Target: Mov34/MPN/PAD-1 family protein, from Pseudomonadota; sequence: MPEQGFRFRIPGAQWQIEFCGESLRALGQHVQHGFNTVEVAGQLFTRDINGPVVRVDKVTNPVSRWARYAGVRLDLKVIQKERDRLFREGLHCLGFWHSHPEACPSPSHADLALAAEQAVASGDDFTGLIFVIIGYSPFPKGLGVWVHDGTQLWRAEHIEKQG
Starting binder, an 88-residue minibinder: MVSIKEFDFRLRVAARNLYYLIKDSSLSAEDRLRLAEELAEAFRAGSTEALDKLGRKILRLADSGDSSVSDPELEQRAEAVYRRIFGR

Co-folded model of the target and the binder:
Amino acid sequence: MPEQGFRFRIPGAQWQIEFCGESLRALGQHVQHGFNTVEVAGQLFTRDINGPVVRVDKVTNPVSRWARYAGVRLDLKVIQKERDRLFREGLHCLGFWHSHPEACPSPSHADLALAAEQAVASGDDFTGLIFVIIGYSPFPKGLGVWVHDGTQLWRAEHIEKQG
Amino acid sequence: MVSIKEFDFRLRVAARNLYYLIKDSSLSAEDRLRLAEELAEAFRAGSTEALDKLGRKILRLADSGDSSVSDPELEQRAEAVYRRIFGR
């Protein structure tokens, strides 16, 4: 059920990532269909850092709406101001998202390298970063989720519900 | 994947957000070093509550708002603290 949210987990981890209806709708607004071929990007935020489920409570699209395919970048000053403003509102930055003109984002070495390079270019340390790539298939198929642990990027898998 | 089971993602997210807040602030190099050390202590304690309290302290200090003066030695020391928390 899209309204109830989708959960993702790196196999073996004791914690999960959840995208709820509001965040799914916000991401869905930026899916690249035939009308929009420009990559867009933004940040992901959570209000609650104390539970075993990390919920994505807010998805943003700060002014920089695209970057070159091989060198995707967000405007560093804009994302810093956004993080500061939202932190004052009780929101913690989880990481980044961007759109891709594929139905189902599959991890290729180029996509993963680009996501990691984007994080480096923003000047962030890699500890605890979520990277999301959205494709044009209905979610969750179109929702690709990865986590950088400070050393490498791990793919989080969708957790299917029973019933 | 036993090691990934022990990874405290929430604690790292909380710490990283304080790192951002300190790094992007107008606070003095001296204050930023002290706050980096407090961040390291809270992180080692494994306390997201302590990190949250530290965040509120940082915001209060930043709101008092004097221009900072650069101090490369203090900045290098703060960076060393962060490297111990986050890795390279």
The structures and binding outcomes reported here were all computed, not measured; they are plausible, but they remain predictions.

The first variant, with asparagine in place of the binder's Tyr20, was predicted to associate far less readily with the target than the starting design, which remained the incumbent. Tyr20, on helix 1, had packed against target Arg83. Asn20 instead hydrogen-bonded through its side chain to the backbone of target Ser122, and the modelled pose shifted. Asparagine was probably too short to replace the tyrosine's cover over Arg83.

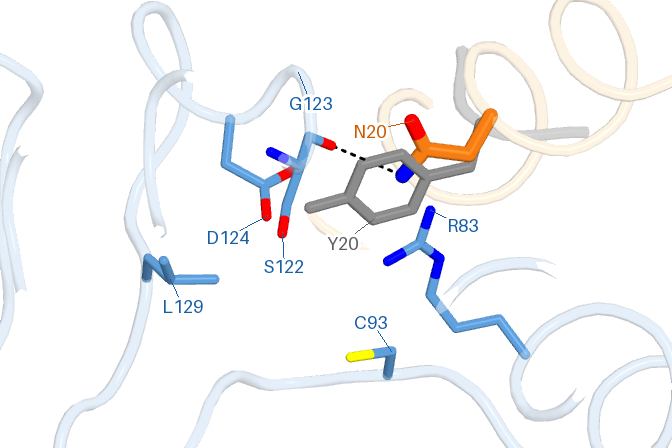
Close-up of asparagine in place of binder Tyr20, with the old side chain in gray, the new one in orange and target residues Arg83, Cys93, Ser122, Gly123, Asp124 and Leu129 in blue. In every panel, a dashed line is a polar contact in that particular model; only those that persist from model to model count as bonds in the text.

With glycine in place of the binder's Arg10, binding to the target would probably be improved, by a plain margin, and this variant became the incumbent. Arg10, on helix 1, had packed on target Ile49, Asn50 and Gly51 and hydrogen-bonded to the backbone of the latter two. Gly10 made only slight contact with Ile49 and Val54. Elsewhere, binder Lys5 gained packing on target Ile10, and Thr48 on Ile49. These small gains did not clearly explain a predicted improvement that came despite the loss of several arginine contacts.

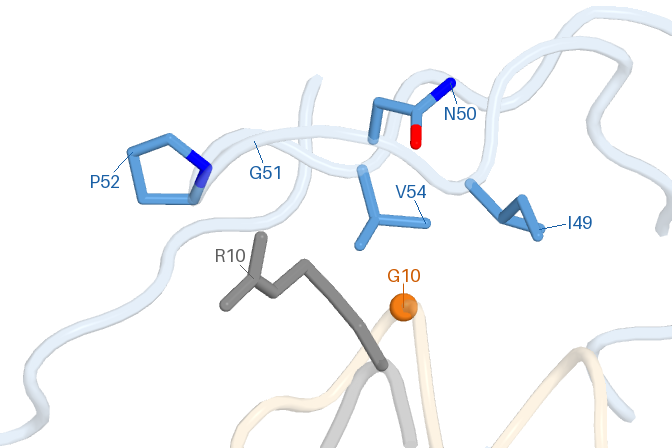
Close-up of glycine in place of binder Arg10, with target residues Ile49, Asn50, Gly51, Pro52 and Val54.

Two swaps came together next: valine in place of the binder's Lys5 and isoleucine in place of its Asn17. Relative to the incumbent, they made the binder a far poorer predicted binder of the target, and the incumbent stood. Lys5, in the N-terminal loop, had packed on target Ile10, Gly12 and Ala13 and paired backbone to backbone with Gln14. Asn17, on helix 1, had packed on Phe87, His92 and Cys93, and its side chain hydrogen-bonded to the backbone of Cys93. The variant's placement was too uncertain to read new contacts. Isoleucine cannot make a side-chain hydrogen bond, which may have contributed, but the two swaps could not be separated.

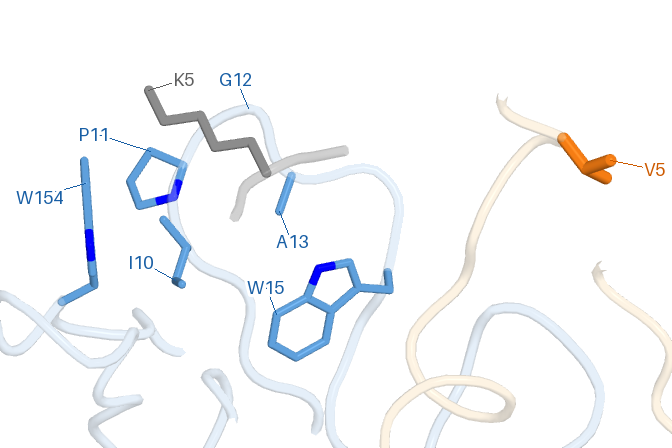
Close-up of valine in place of binder Lys5, the variant laid onto the earlier design's pose, with target residues Ile10, Pro11, Gly12, Ala13, Trp15 and Trp154.

According to the structural model, arginine in place of the binder's Glu6 strongly decreased binding to the target, so the incumbent was kept. Glu6, in the N-terminal loop, had packed on target Gln14; Arg6 only grazed Gln14 and Trp15. Binder Tyr20 gained packing on Ser122, while Arg16 lost its hydrogen bond to the backbone of Leu94. The swap reversed the side chain's charge, but the modest contact changes did not account for so large a predicted drop.

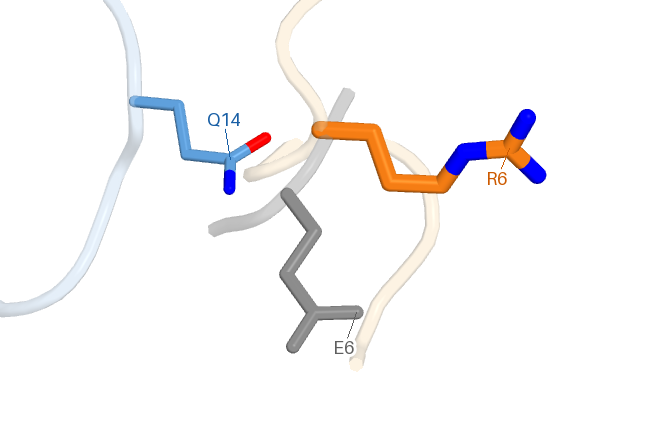
Close-up of arginine in place of binder Glu6, with target residue Gln14.

The variant with phenylalanine in place of the binder's Leu18 was predicted to associate far less readily with the target than the incumbent, which was retained. Leu18, on helix 1, had packed on target Phe87. Phe18 kept that contact and added His92, and binder Arg88 gained a salt bridge with Asp125. However, neighboring Asn17 lost its packing on Phe87 and Cys93 and its hydrogen bond to the Cys93 backbone. The larger ring may have disturbed Asn17's fit.

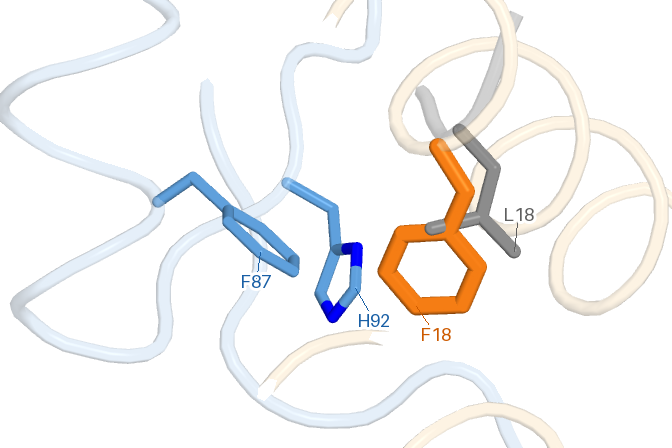
Close-up of phenylalanine in place of binder Leu18, with target residues Phe87 and His92.

If tyrosine took the place of the binder's Asn17, binding to the target would probably be compromised, and the incumbent was unchanged. Asn17 had packed on target Phe87, His92 and Cys93 while hydrogen-bonding to the Cys93 backbone. Tyr17 kept only the Phe87 packing and hydrogen-bonded to Asp84 instead. Binder Tyr20 gained contacts with Ser122 and Gly123, but Phe7 and Arg12 lost contacts with Thr127, and Val13 lost Leu94. The bulkier tyrosine was probably a poor substitute for asparagine's compact, polar fit beside Cys93.

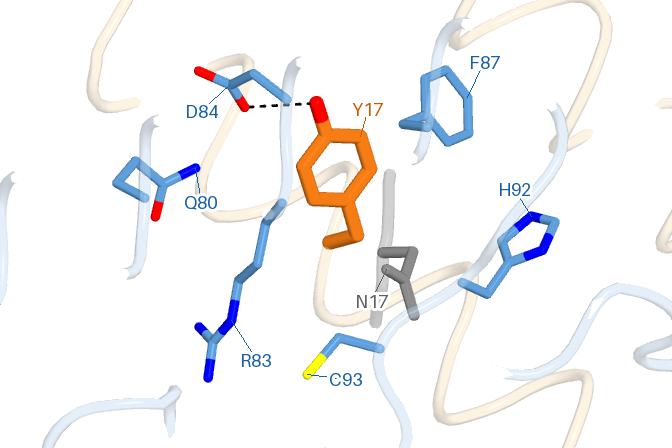
Close-up of tyrosine in place of binder Asn17, with target residues Gln80, Arg83, Asp84, Phe87, His92 and Cys93.

Relative to the incumbent, glutamine in place of the binder's Asp63 made a much poorer predicted binder of the target, and the incumbent was carried forward. Asp63, on helix 3, had formed a salt bridge with target Arg88. The uncharged Gln63 made only marginal contact with that arginine. Losing the charge pair was the one evident change at the interface, though it may not by itself explain so large a predicted drop.

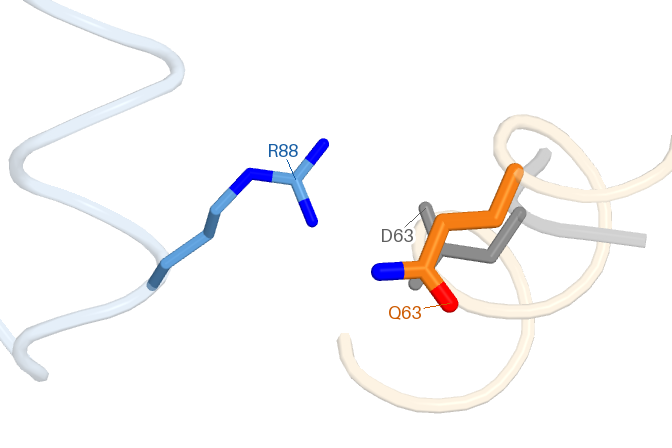
Close-up of glutamine in place of binder Asp63, with target residue Arg88.

According to the structural model, proline in place of the binder's Ile4 together with arginine in place of its Tyr20 left binding to the target about unaffected, and the incumbent stayed. Ile4, in the N-terminal loop, had packed on target Ile10, Val147, Asp149 and Trp154. Pro4 kept the latter two and the backbone hydrogen bond to Trp15. At position 20, packing on target Arg83 gave way to a nearby like charge. Binder Phe9 gained packing on Leu94 and Leu129, while Arg16 lost a hydrogen bond to the Leu94 backbone. Gains and losses may have offset one another, but the pair did not reveal either swap's own effect.

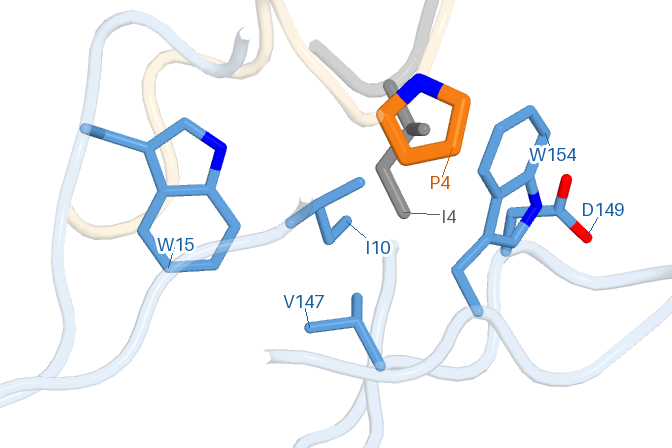
Close-up of proline in place of binder Ile4, with target residues Ile10, Trp15, Val147, Asp149 and Trp154.

The variant with serine in place of the binder's Glu6 and tyrosine in place of its Phe9 was predicted to associate far less readily with the target than the incumbent, which was kept. Ser6 lost most of Glu6's contact with target Gln14. Phe9, on helix 1, had packed on Trp15, Val54, Gly128 and Ile130; Tyr9 kept the first two, lost Ile130 and hydrogen-bonded to the backbone of Gly128. Binder Lys5 also lost packing on Ile10 and Gly12. Tyrosine's added polarity may have suited this largely hydrophobic pocket poorly, but the swaps were not tested apart.

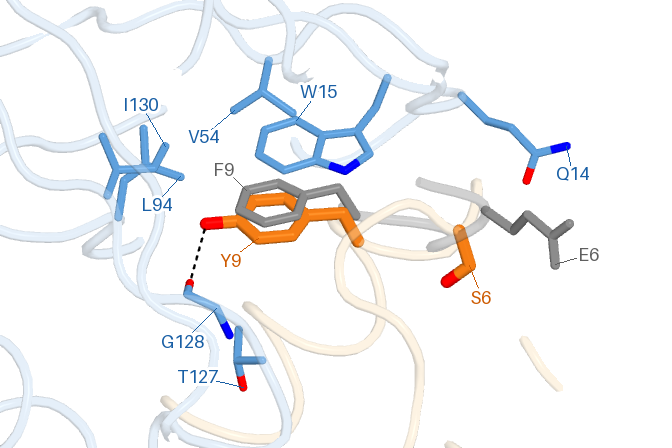
Close-up of tyrosine in place of binder Phe9 and serine in place of Glu6, with target residues Gln14, Trp15, Val54, Leu94, Thr127, Gly128 and Ile130.

If asparagine replaced the binder's Leu18, binding to the target would probably be compromised, and the incumbent again stood. Leu18 had packed on target Phe87, whereas Asn18 held no lasting contact with the target. Neighboring Asn17 also lost its packing on Phe87, and binder Asp24 came close to the like-charged Asp84. A polar side chain was probably a poor match for the aromatic surface of Phe87.

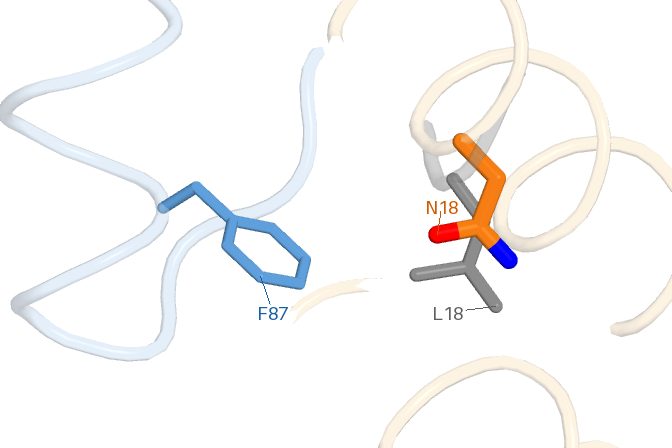
Close-up of asparagine in place of binder Leu18, with target residue Phe87.

Relative to the incumbent, tyrosine in place of the binder's Phe9 together with alanine in place of its Leu59 made a far poorer predicted binder of the target, so neither swap was carried forward. Tyr9 retained all of Phe9's packing and added a hydrogen bond to the backbone of target Gly128. On helix 3, Leu59 had packed on Phe87 and Arg88, but Ala59 only brushed Arg88. Alanine's smaller side chain plausibly left that hydrophobic contact unfilled, though the share owed to each swap remained unknown.

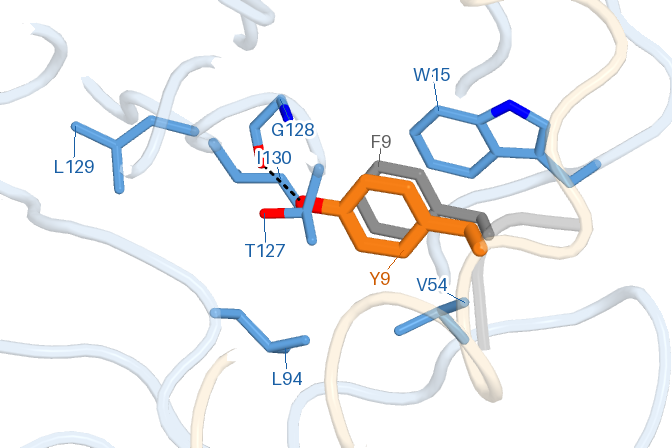
Close-up of tyrosine in place of binder Phe9, with target residues Trp15, Val54, Leu94, Thr127, Gly128, Leu129 and Ile130.

According to the structural model, aspartate in place of both the binder's Leu21 and its Arg83 sharply decreased binding to the target, and the incumbent remained. Leu21, on helix 1, had packed on target Asp84 and Phe87; Asp21 instead placed a like charge near Asp84. Binder residue 83, on helix 4, had no lasting target contact before or after. Nearby, Asn17 and Leu18 lost packing on Phe87. Repulsion from Asp84 may have contributed, although the paired swap prevented a firm assignment.

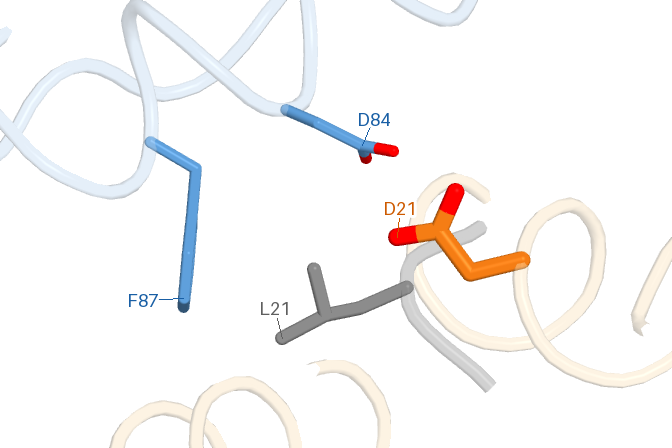
Close-up of aspartate in place of binder Leu21, with target residues Asp84 and Phe87.

The variant with tyrosine in place of the binder's Gly10 was predicted to associate far less readily with the target than the incumbent, which was retained. Gly10 had made only light contact with target Ile49 and Val54. No reliable placement emerged for the tyrosine variant, so its new contacts could not be read. The added bulk may have been hard to fit at this position.

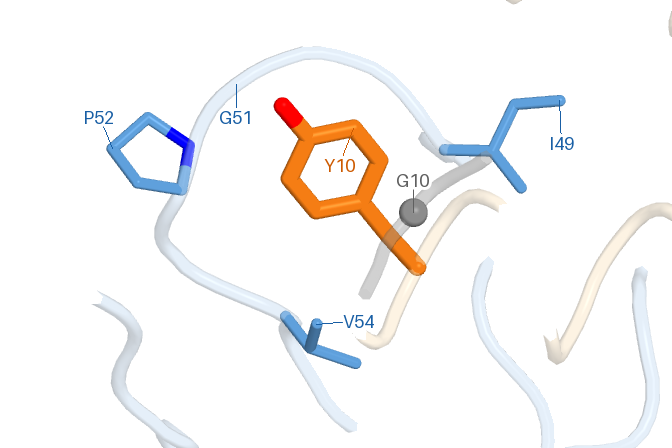
Close-up of tyrosine in place of binder Gly10, with target residues Ile49, Gly51, Pro52 and Val54.

If serine replaced the binder's Ala14 and valine its Asp63, binding to the target would probably be almost untouched, and the incumbent was kept. Ser14, on helix 1, still packed on target Ile49. Val63 lost the salt bridge with Arg88, and the pose shifted. Binder Ile4 lost Val147 and Trp154 but gained Thr127, while Lys5 gained a side-chain hydrogen bond to the Pro11 backbone. The shifted pose may have compensated for the lost charge pair, but the contacts did not settle the matter.

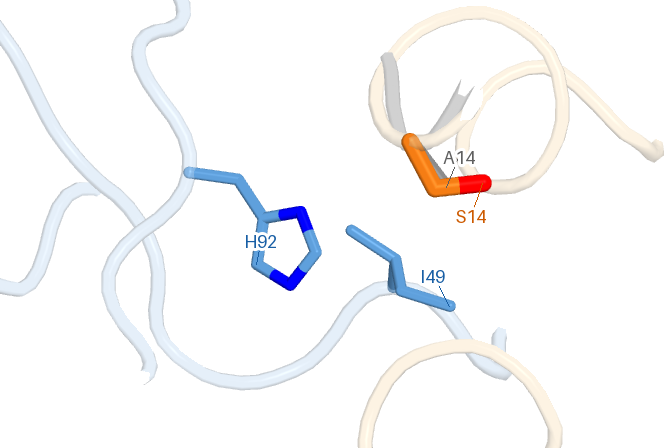
Close-up of serine in place of binder Ala14, with target residues Ile49 and His92.

Relative to the incumbent, tryptophan in place of the binder's Tyr20 made a roughly equivalent predicted binder of the target, and the incumbent stood. Trp20 kept the packing on target Arg83 and added Cys93 and Leu129. Binder Arg16, however, lost hydrogen bonds to the backbones of Cys93 and Leu94. The larger aromatic preserved cover over Arg83, and its extra packing may have been offset by Arg16's losses.

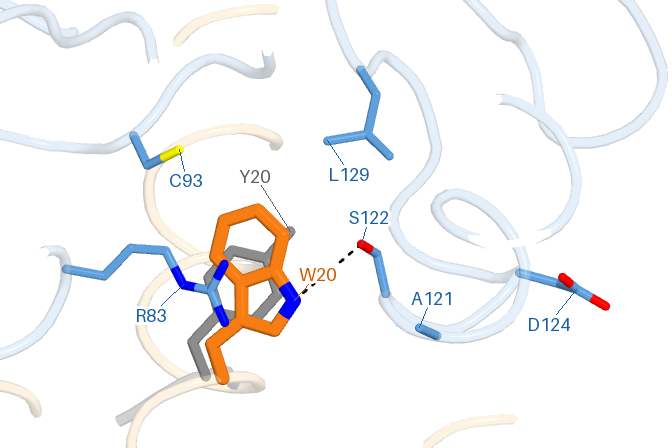
Close-up of tryptophan in place of binder Tyr20, with target residues Arg83, Cys93, Ala121, Ser122, Asp124 and Leu129.

According to the structural model, leucine in place of the binder's Phe9 together with arginine in place of its Lys23 increased binding to the target by a plain margin, and this variant became the incumbent. Leu9 kept packing on target Trp15, Val54 and Gly128 but lost Ile130. On helix 1, Lys23 had made no lasting contact; Arg23 hydrogen-bonded to the backbone of Ala121 despite a like charge near target Arg83. Binder Phe7 exchanged Thr127 for Asp149. The new hydrogen bond may have helped, but the contributions of the two swaps were not separated.

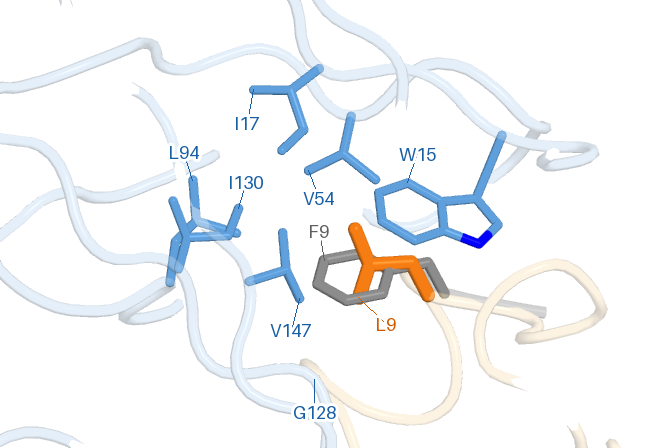
Close-up of leucine in place of binder Phe9, with target residues Trp15, Ile17, Val54, Leu94, Gly128, Ile130 and Val147.

This was the best design overall, predicted to bind far better than the start, and it carried glycine at position 10, leucine at position 9 and arginine at position 23: MVSIKEFDLGLRVAARNLYYLIRDSSLSAEDRLRLAEELAEAFRAGSTEALDKLGRKILRLADSGDSSVSDPELEQRAEAVYRRIFGR

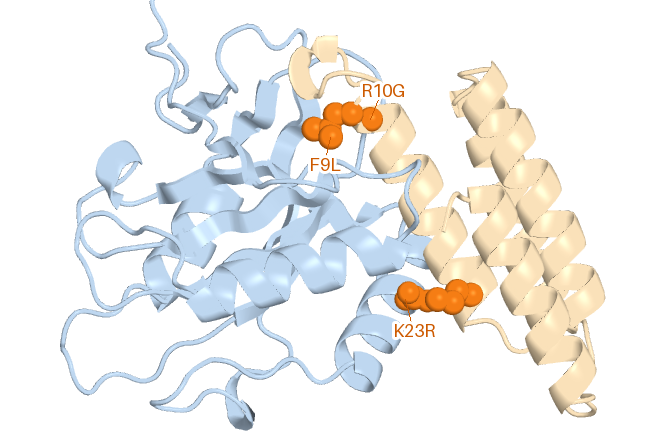
The whole final complex, with the target in pale blue, the binder in pale orange and the side chains that differ from the start shown as orange spheres.

The predictions favored a binder whose helix 1 matched the target's mixed surface closely. Around target Phe87, they favored leucine at binder position 18, where both a larger aromatic and a polar residue fared worse. Leucines at 21 and 59 packed there too, but their replacements were tested only alongside other swaps. Position 17 favored compact, polar asparagine, which reached the Cys93 backbone; tyrosine lost that bond and fared worse.

Position 10 favored glycine over arginine and tyrosine, so bulk there was best avoided. In the pocket lined by Trp15, Val54 and Gly128, position 9 accepted leucine in the best design, while tyrosine appeared only in poorer pairs; a purely hydrophobic side chain was the safer choice, not a proven rule. Position 20 needed enough reach to cover or approach target Arg83: tryptophan matched tyrosine, asparagine did not, and arginine was tolerated alongside another swap.

In the N-terminal loop, Ile4, Lys5 and Phe7 held the edge near Trp15, and Glu6 was best left alone, since arginine there was strongly disfavored. Acidic residues at 24 and 63 paired with target Arg83 and Arg88. The evidence at 63 was mixed, however: glutamine was far worse, yet valine paired with serine at 14 cost little. Finally, Arg16 and Arg23 reached target backbone, which favored keeping long, hydrogen-bonding side chains there, although arginine's advantage at 23 was not isolated.